# Reshaping a minibinder against an anti-sigma factor antagonist

The surface this binder covers, on the anti-sigma factor antagonist of Amycolatopsis bartoniae, is a patch of helices and neighbouring loops. Leucines, a methionine and a phenylalanine sit there among small polar residues and a few charges. Our starting point is a helical minibinder of 76 residues.

Target sequence: MRVNVEKHGEGTVLAVSGDIDMVTAPEFEKQVLAVVRERPGTLVVDLGGVDFLGSAGLTALVAAHQEAGDHTELKVVAASSATARPLQLTGLDQEIPVFATRDEALGG

Starting binder: GSLPSKEEKKKILEELMKEYLEEYPSEELEKVFKAILSEAGYRFYDESFFYLIGKVSPEDAKILDEFERKFLSKLA

The two are predicted to dock like this:
Amino acid sequence: MRVNVEKHGEGTVLAVSGDIDMVTAPEFEKQVLAVVRERPGTLVVDLGGVDFLGSAGLTALVAAHQEAGDHTELKVVAASSATARPLQLTGLDQEIPVFATRDEALGG
Amino acid sequence: GSLPSKEEKKKILEELMKEYLEEYPSEELEKVFKAILSEAGYRFYDESFFYLIGKVSPEDAKILDEFERKFLSKLA
């Protein structure tokens, strides 16, 4: 699993590639929480390179959403069945905004 | 849409858990499976997704990751 942090004006993109499973989710959670705690206006978690999103990764996204509170708008990019389907199956897409592209998530 | 019901997800989960316990007899694995089925987790996790409870061995973590991949494929 690889993580890259990019600044895009008032927003921050955390780009993830590989698998987010029970082995890798602790590092994923650590990375996303570190960014949220910097209090960006918007944080986009881009899962475009993610081949598997397990429940441990979904738990990390919930933790990030709770930490973001009112100070950071947390958004997710998920376009493949490997990422969008787990978000749909759990209903997490009803609590965290999910977009097909970075441009849509960053508000164009 | 095409989302399975909670009952359908629970049946698939229970059947796959039974298969895994037959192949990988483990008291630790059985405890994790029971915790998943008890609905003891976040409100958005139901019987179809695992809540990681406590610390599992690296070997058990790999088995649980394989289990979850198979479970999600059955829900496709």
């Amino acid at each position: 699993m690889r993580v890259n942090v990019e600044k895009h004006g008032e927003g921050t993109v955390l780009a993830v590639s590989g698998d987010i499973d029970m082995v890798t989710a602790p590092e994923f959670e650590k990375q996303v929480l570190a960014v949220v705690r910097e209090r960006p206006g918007t944080l986009v978690v881009d899962l475009g390179g993610v081949d598997f999103l397990g429940s441990a990764g979904l738990t990390a996204l919930v933790a990030a959403h709770q930490e973001a509170g009112d100070h950071t708008e947390l958004k997710v990019v998920a376009a493949s069945s490997a990422t969008a389907r787990p978000l749909q199956l759990t209903g997490l897409d009803q609590e965290i905004p999910v977009f097909a592209t970075r441009d849509e998530a960053l508000g164009g | 849409g095409s989302l399975p019901s909670k009952e359908e997800k629970k049946k698939i989960l229970e059947e796959l858990m039974k298969e895994y316990l037959e192949e990988y007899p483990s008291e630790e694995l059985e405890k994790v499976f029971k915790a998943i089925l008890s609905e003891a987790g976040y409100r958005f996790y139901d019987e179809s997704f695992f809540y990681l409870i406590g610390k599992v061995s690296p070997e058990d973590a790999k088995i649980l990751d394989e289990f979850e991949r198979k479970f999600l494929s059955k829900l496709a």

Every structure and outcome here is a prediction, with no measured affinity behind it. Each mutant is compared with the parent, meaning the best design so far.

## A40→Y, F50→R and A61→F

True or false: these mutations cost the binder some of its binding. False; it is predicted to gain binding.

In helix 2, Y40 reaches the target's L58, L89 and T90, where alanine had no steady contact. In helix 3, position 50 leaves target M22, and the arginine pairs with E29 and lies against T59. In helix 4, F61 covers target M22 and V23, where alanine only grazed M22. Added nonpolar packing and a salt bridge could both help, but the pose also shifts, so credit cannot be divided. All three are kept.

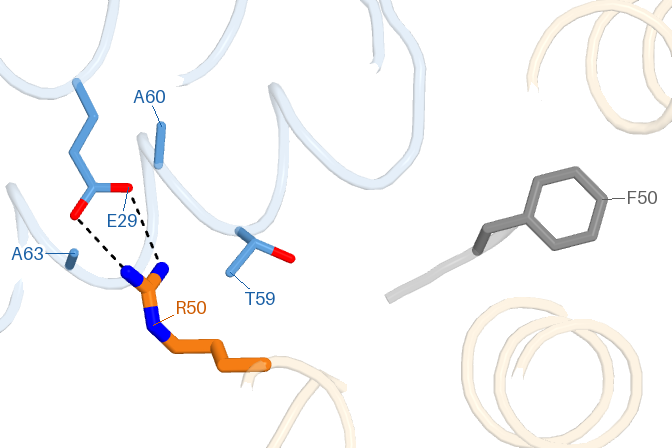
F50→R near target E29 and T59, with the old binder laid onto the new pose, the old side chain gray, the new one orange and target residues blue. Dashes in these pictures mark polar contacts in a single prediction; the text goes by what most predictions agree on, which may be fewer bonds.

## D65→Q and E68→D

Does this mutant hold the target more tightly? Seemingly not; its predicted grip is far looser.

In the parent's helix 4, D65 hydrogen-bonds to the backbone of target M22, despite lying near the like-charged D21. E68 hydrogen-bonds to target S55 and touches F52 and G54. The mutant cannot be placed reliably, so its contacts are unknown. Disturbing both polar anchors may be too much, and the parent stays.

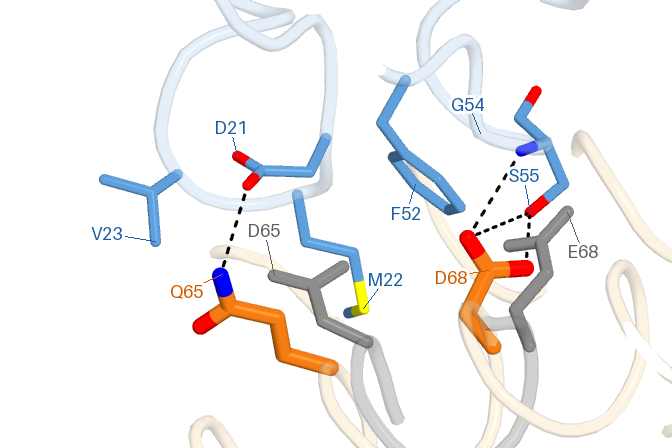
D65→Q and E68→D near target D21, M22, F52 and S55.

## P4→A

Would P4→A be expected to raise or lower binding? Lower it, most likely by a lot.

P4, in the binder's opening loop, rests on target L89. With alanine, no dependable pose emerges. Proline offers a nonpolar ring and a stiff backbone, and either could be what holds this loop in place. P4 stays.

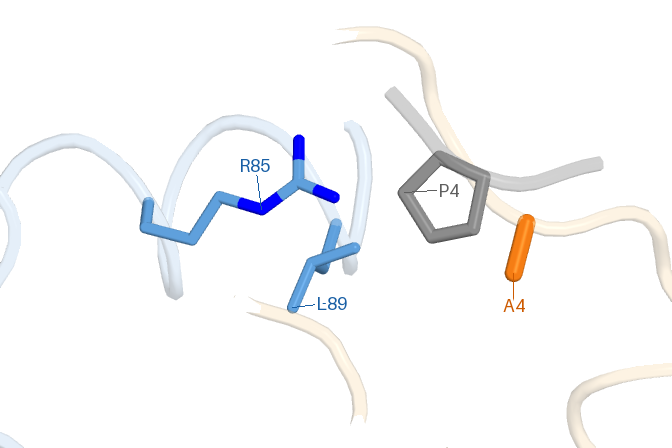
P4→A beside target R85 and L89.

## Y45→F and F49→M

What do these mutations do to the interaction? They are predicted to loosen it greatly.

The parent's loop residue Y45 touches target V62, and F49 in helix 3 lies on target S55. The mutant loses a hydroxyl and trades a flat ring for a flexible chain. It has no trustworthy pose to show which matters, and neither is kept.

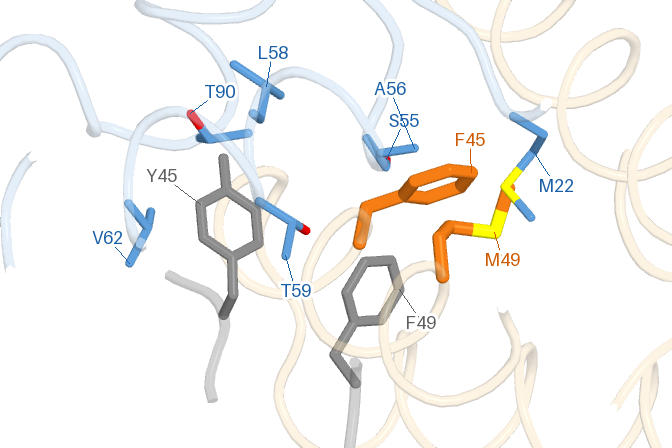
Y45→F and F49→M, laid onto the earlier pose, near target S55, T59 and V62.

## E39→F

Is this mutant worth synthesizing for tighter binding? Likely yes, as predicted binding improves.

E39 in helix 2 hydrogen-bonds to target S55. Phenylalanine gives up that bond but still touches S55 and extends to L58 and T90. A ring probably suits this partly nonpolar spot better than a charge that is costly to shield from water. F39 joins the parent.

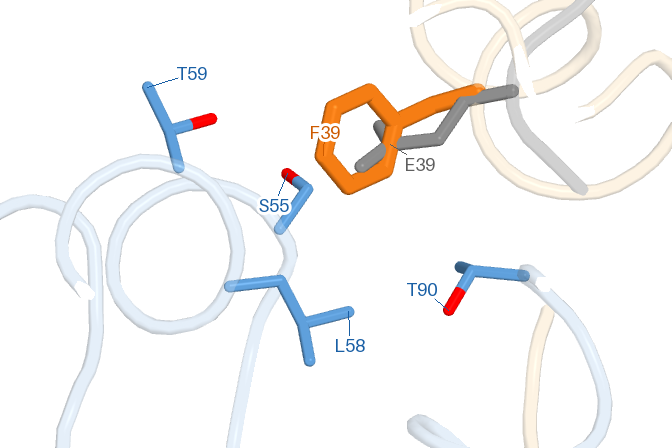
E39→F among target S55, L58, T59 and T90.

## E68→D

True or false: E68→D alone costs some binding. True, binding is predicted to drop.

The shorter acid keeps its hydrogen bonds to target S55 but trades F52 and G54 for M22. Nearby, the binder's F61 loses target M22 and V23, and its D65 stops packing on D21, although Y40 gains a bond to S55. In this parent, the shorter reach may pull helix 4 out of position. E68 stays.

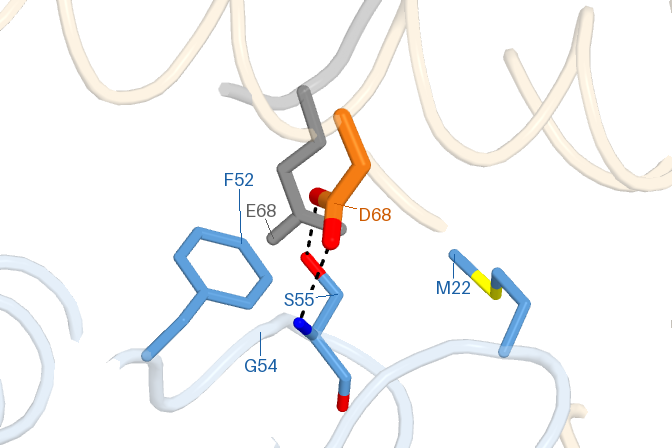
E68→D near target M22, F52, G54 and S55.

## R50→T and R69→V

Does this mutant hold on more tightly? Seemingly not; the modelled grip is much weaker.

The binder's R50 forms a salt bridge with target E29, while R69 in helix 4 pairs with target D19 and D21 and touches F52. Short, neutral side chains cannot do the same, which plausibly explains why no convincing pose is found. Both arginines stay.

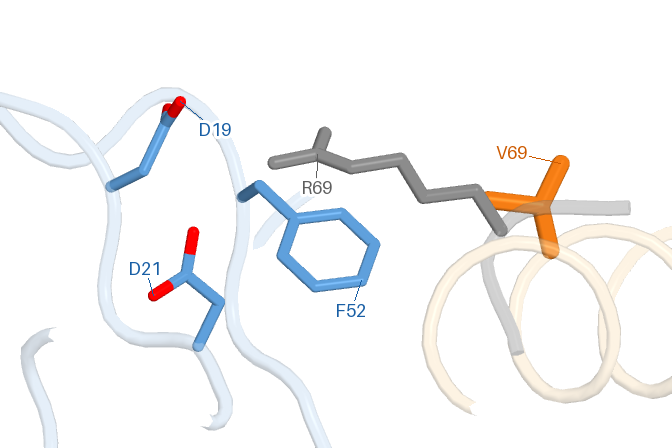
R69→V near target D19, D21 and F52.

## S2→P and L64→V

Should this pair raise or lower predicted binding? Raise it, most likely.

In the opening loop, S2 makes a backbone hydrogen bond to target R85, which proline merely brushes in this model. In helix 4, valine touches target M22 just as leucine does. The binder's V56 also reaches M22, while its L3 loses target L89. These contacts do not clearly explain the gain, but both mutations carry forward.

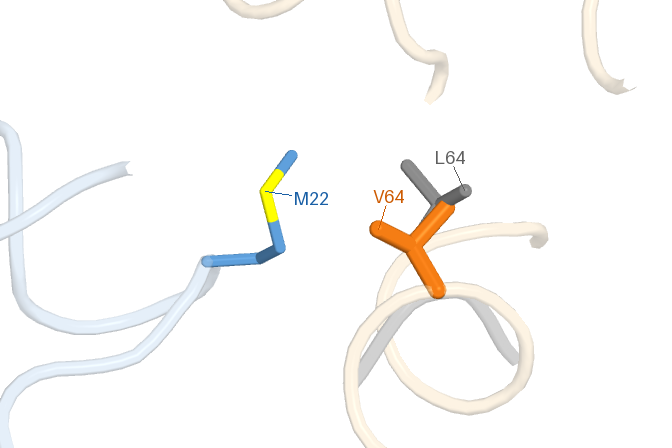
L64→V beside target M22.

## P4→F and K9→W

What do these two do to the interaction? They loosen it, by prediction.

The binder's P4 sits on target L89, and K9 in helix 1 hydrogen-bonds to that residue's backbone. Neither aromatic replacement finds a steady contact, and the binder's L3 loses target Q88. This edge seems to depend on fit more than bulk. Both are dropped.

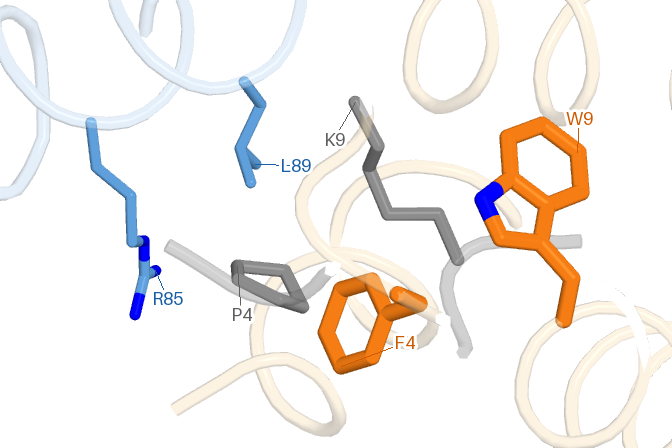
P4→F and K9→W near target R85 and L89.

## I36→M and E68→D

Is this pair worth making for tighter binding? Likely yes; it is predicted to bind better.

Position 36 in helix 2 only grazes target S55, before and after. This time D68 keeps glutamate's contacts with target G54 and S55 and adds F52. The binder's L3 regains target L89, Y40 trades L89 for S55, and R69 loses its bridge to D21. Since E68→D alone hurt an earlier parent, its effect may depend on its surroundings. Both are kept.

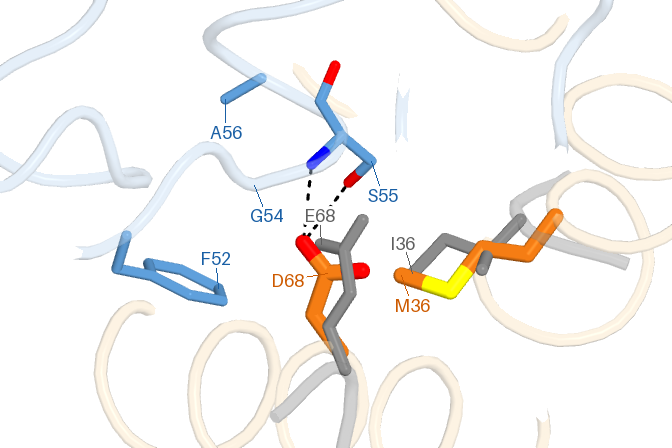
I36→M and E68→D near target F52, G54, S55 and A56.

## L3→A, Y40→K and F49→I

True or false: this trio costs binding. True, and the predicted loss is large.

In the parent, L3 lies on target Q88 and L89, Y40 on S55, L58 and T90, and F49 on S55. The mutations shrink a leucine, remove two rings and put a charge by a nonpolar patch. No reliable pose results, so any could be responsible. None is kept.

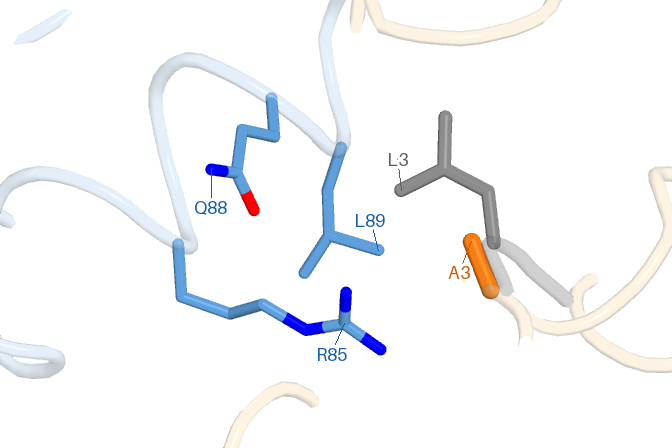
L3→A, laid onto the earlier pose, near target R85, Q88 and L89.

## Y45→F

Does Y45→F alone hold the target more tightly? Seemingly not; the predicted grip stays similar.

Phenylalanine keeps target V62 and adds T90 and L92, without evident benefit. The hydroxyl looks dispensable in this parent, which casts suspicion on F49→M in the earlier pair. Y45 stays.

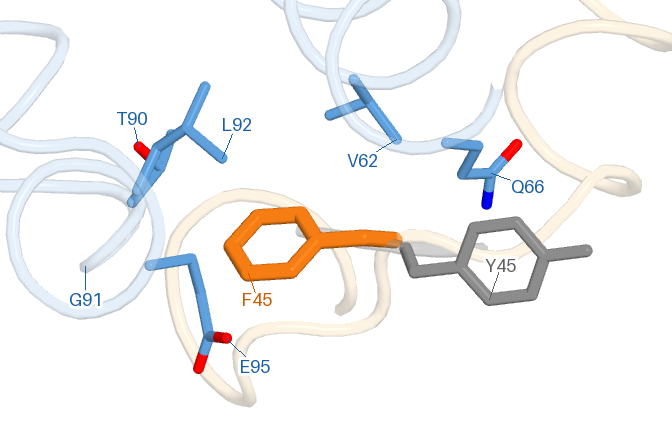
Y45→F near target V62, T90 and L92.

## D68→E

Would restoring glutamate raise or lower binding? Neither; it is expected to stay about the same.

Both acids touch target F52 and G54 and hydrogen-bond to S55. The binder's R69 regains target D21, while its L72 loses P86. With either acid serving here, I36→M becomes the likelier source of the earlier gain, though its contacts do not show why. D68 stays.

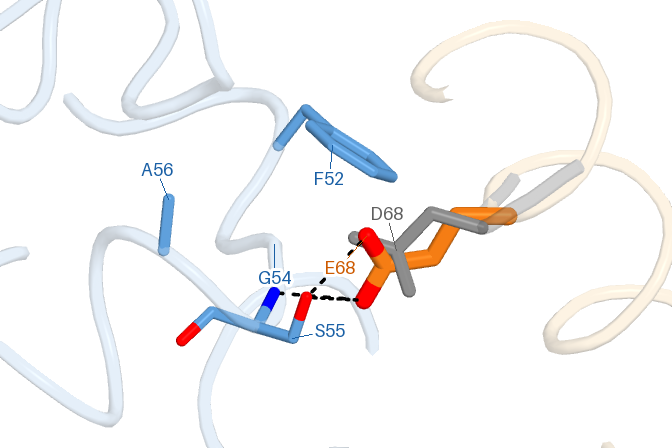
D68→E near target F52, G54 and S55.

## R50→N and D65→Y

What does this pair do to the interaction? It loosens it sharply in the prediction.

N50 still touches target T59 but loses the E29 salt bridge. Y65 replaces the charge clash with target D21 by a hydrogen bond and reaches V23, yet gives up the bond to M22's backbone. The binder's Y40 and I53 also lose packing. The lost polar anchors may outweigh the relieved repulsion, and the parent stays.

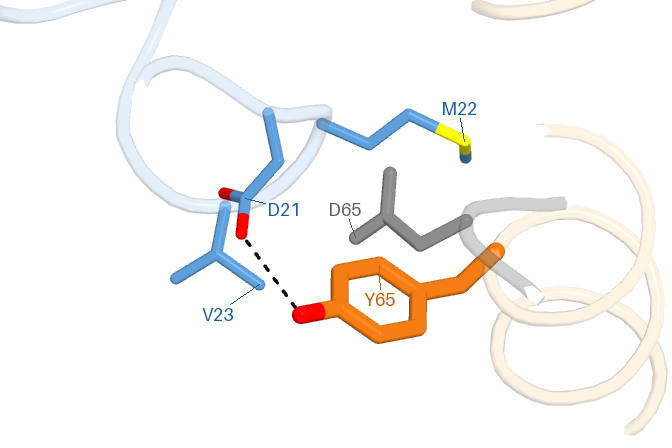
D65→Y beside target D21, M22 and V23.

## Y42→G

Is Y42→G worth synthesizing for tighter binding? Likely yes, with predicted binding going up.

This loop tyrosine has no steady target contact, and glycine only skims target T90. However, the binder's Y45 now packs against target H65 and hydrogen-bonds to it, even as L3 loses target L89 and D68 loses F52. Glycine may let the loop bend into a better fit. G42 is kept.

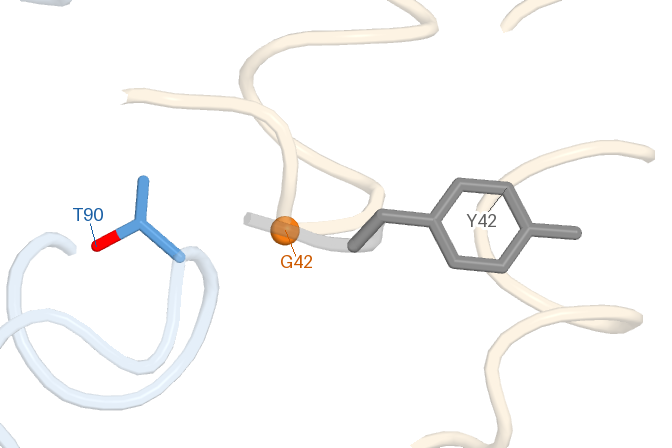
Y42→G beside target T90.

## F39→Y and R50→K

True or false: these conservative swaps cost binding. True, some is predicted to be lost.

Y39 keeps target L58, T59 and T90 but leaves S55, while K50 preserves the contacts with E29 and T59. The binder's Y45 loses packing on target H65 and a bond to E95, and I53 loses T59. Either swap might nudge its neighbours out of place. Neither is kept.

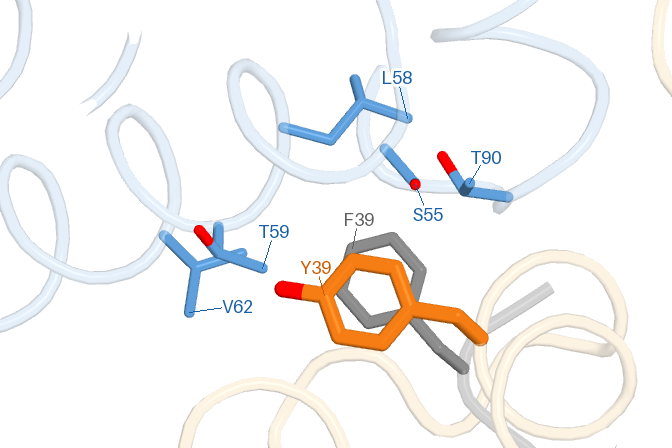
F39→Y among target S55, L58, T59 and T90.

## D46→A and I53→Q

Does this mutant hold on more tightly? Seemingly not; its predicted grip loosens a great deal.

Loop residue 46 goes from no steady contact to touching target V62. In helix 3, I53 spans target M22, A56 and T59, whereas glutamine loses T59. The binder's F39, Y40 and F44 shed contacts too. A polar amide may suit this nonpolar site poorly, though the two mutations are not separated. The parent stays.

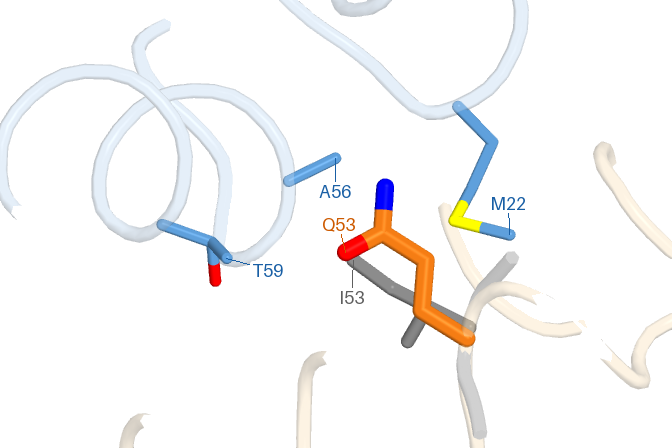
I53→Q near target M22, A56 and T59.

## What this target wants

The best design is the Y42→G mutant, predicted to bind far better than the start, with a confidently modelled interface. It also carries S2→P, I36→M, E39→F, A40→Y, F50→R, A61→F, L64→V and E68→D.

Final binder: GPLPSKEEKKKILEELMKEYLEEYPSEELEKVFKAMLSFYGGRFYDESFRYLIGKVSPEDFKIVDEFDRKFLSKLA

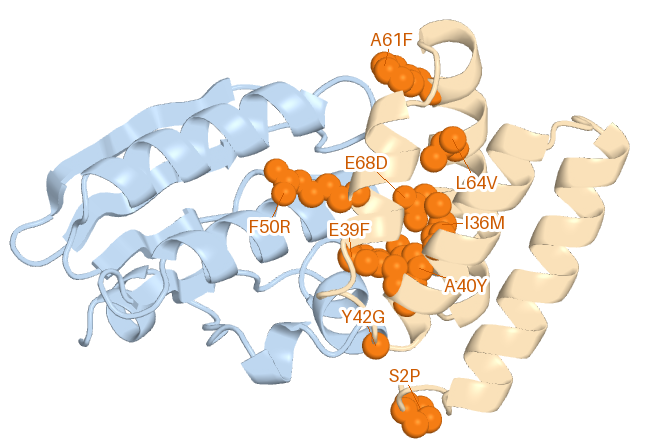
The final complex, with the target pale blue, the binder pale orange and side chains that differ from the start as orange spheres.

The predictions favor aromatic rings at binder positions 39, 40 and 49, over the target's S55, L58, T59 and T90. Binder F44 and Y45 extend that cover toward target V62, H65 and E95, helped, it seems, by glycine at 42. Target M22 is best surrounded by nonpolar side chains, here I53, V56, F61 and V64. Methionine at binder position 36 also appears useful.

Among polar contacts, they favor binder R50 opposite target E29, R69 opposite D19, D65 at the backbone of M22, and an acid at 68 for S55, its best length depending on context. In the opening loop, they favor keeping P4 against target L89.

The models argue against replacing P4, neutralizing the arginines, or making the nonpolar core polar, though most of that evidence comes from combined mutations. Even an apparent flaw, such as binder D65 sitting beside target D21, is best left alone unless its hydrogen bond can be preserved.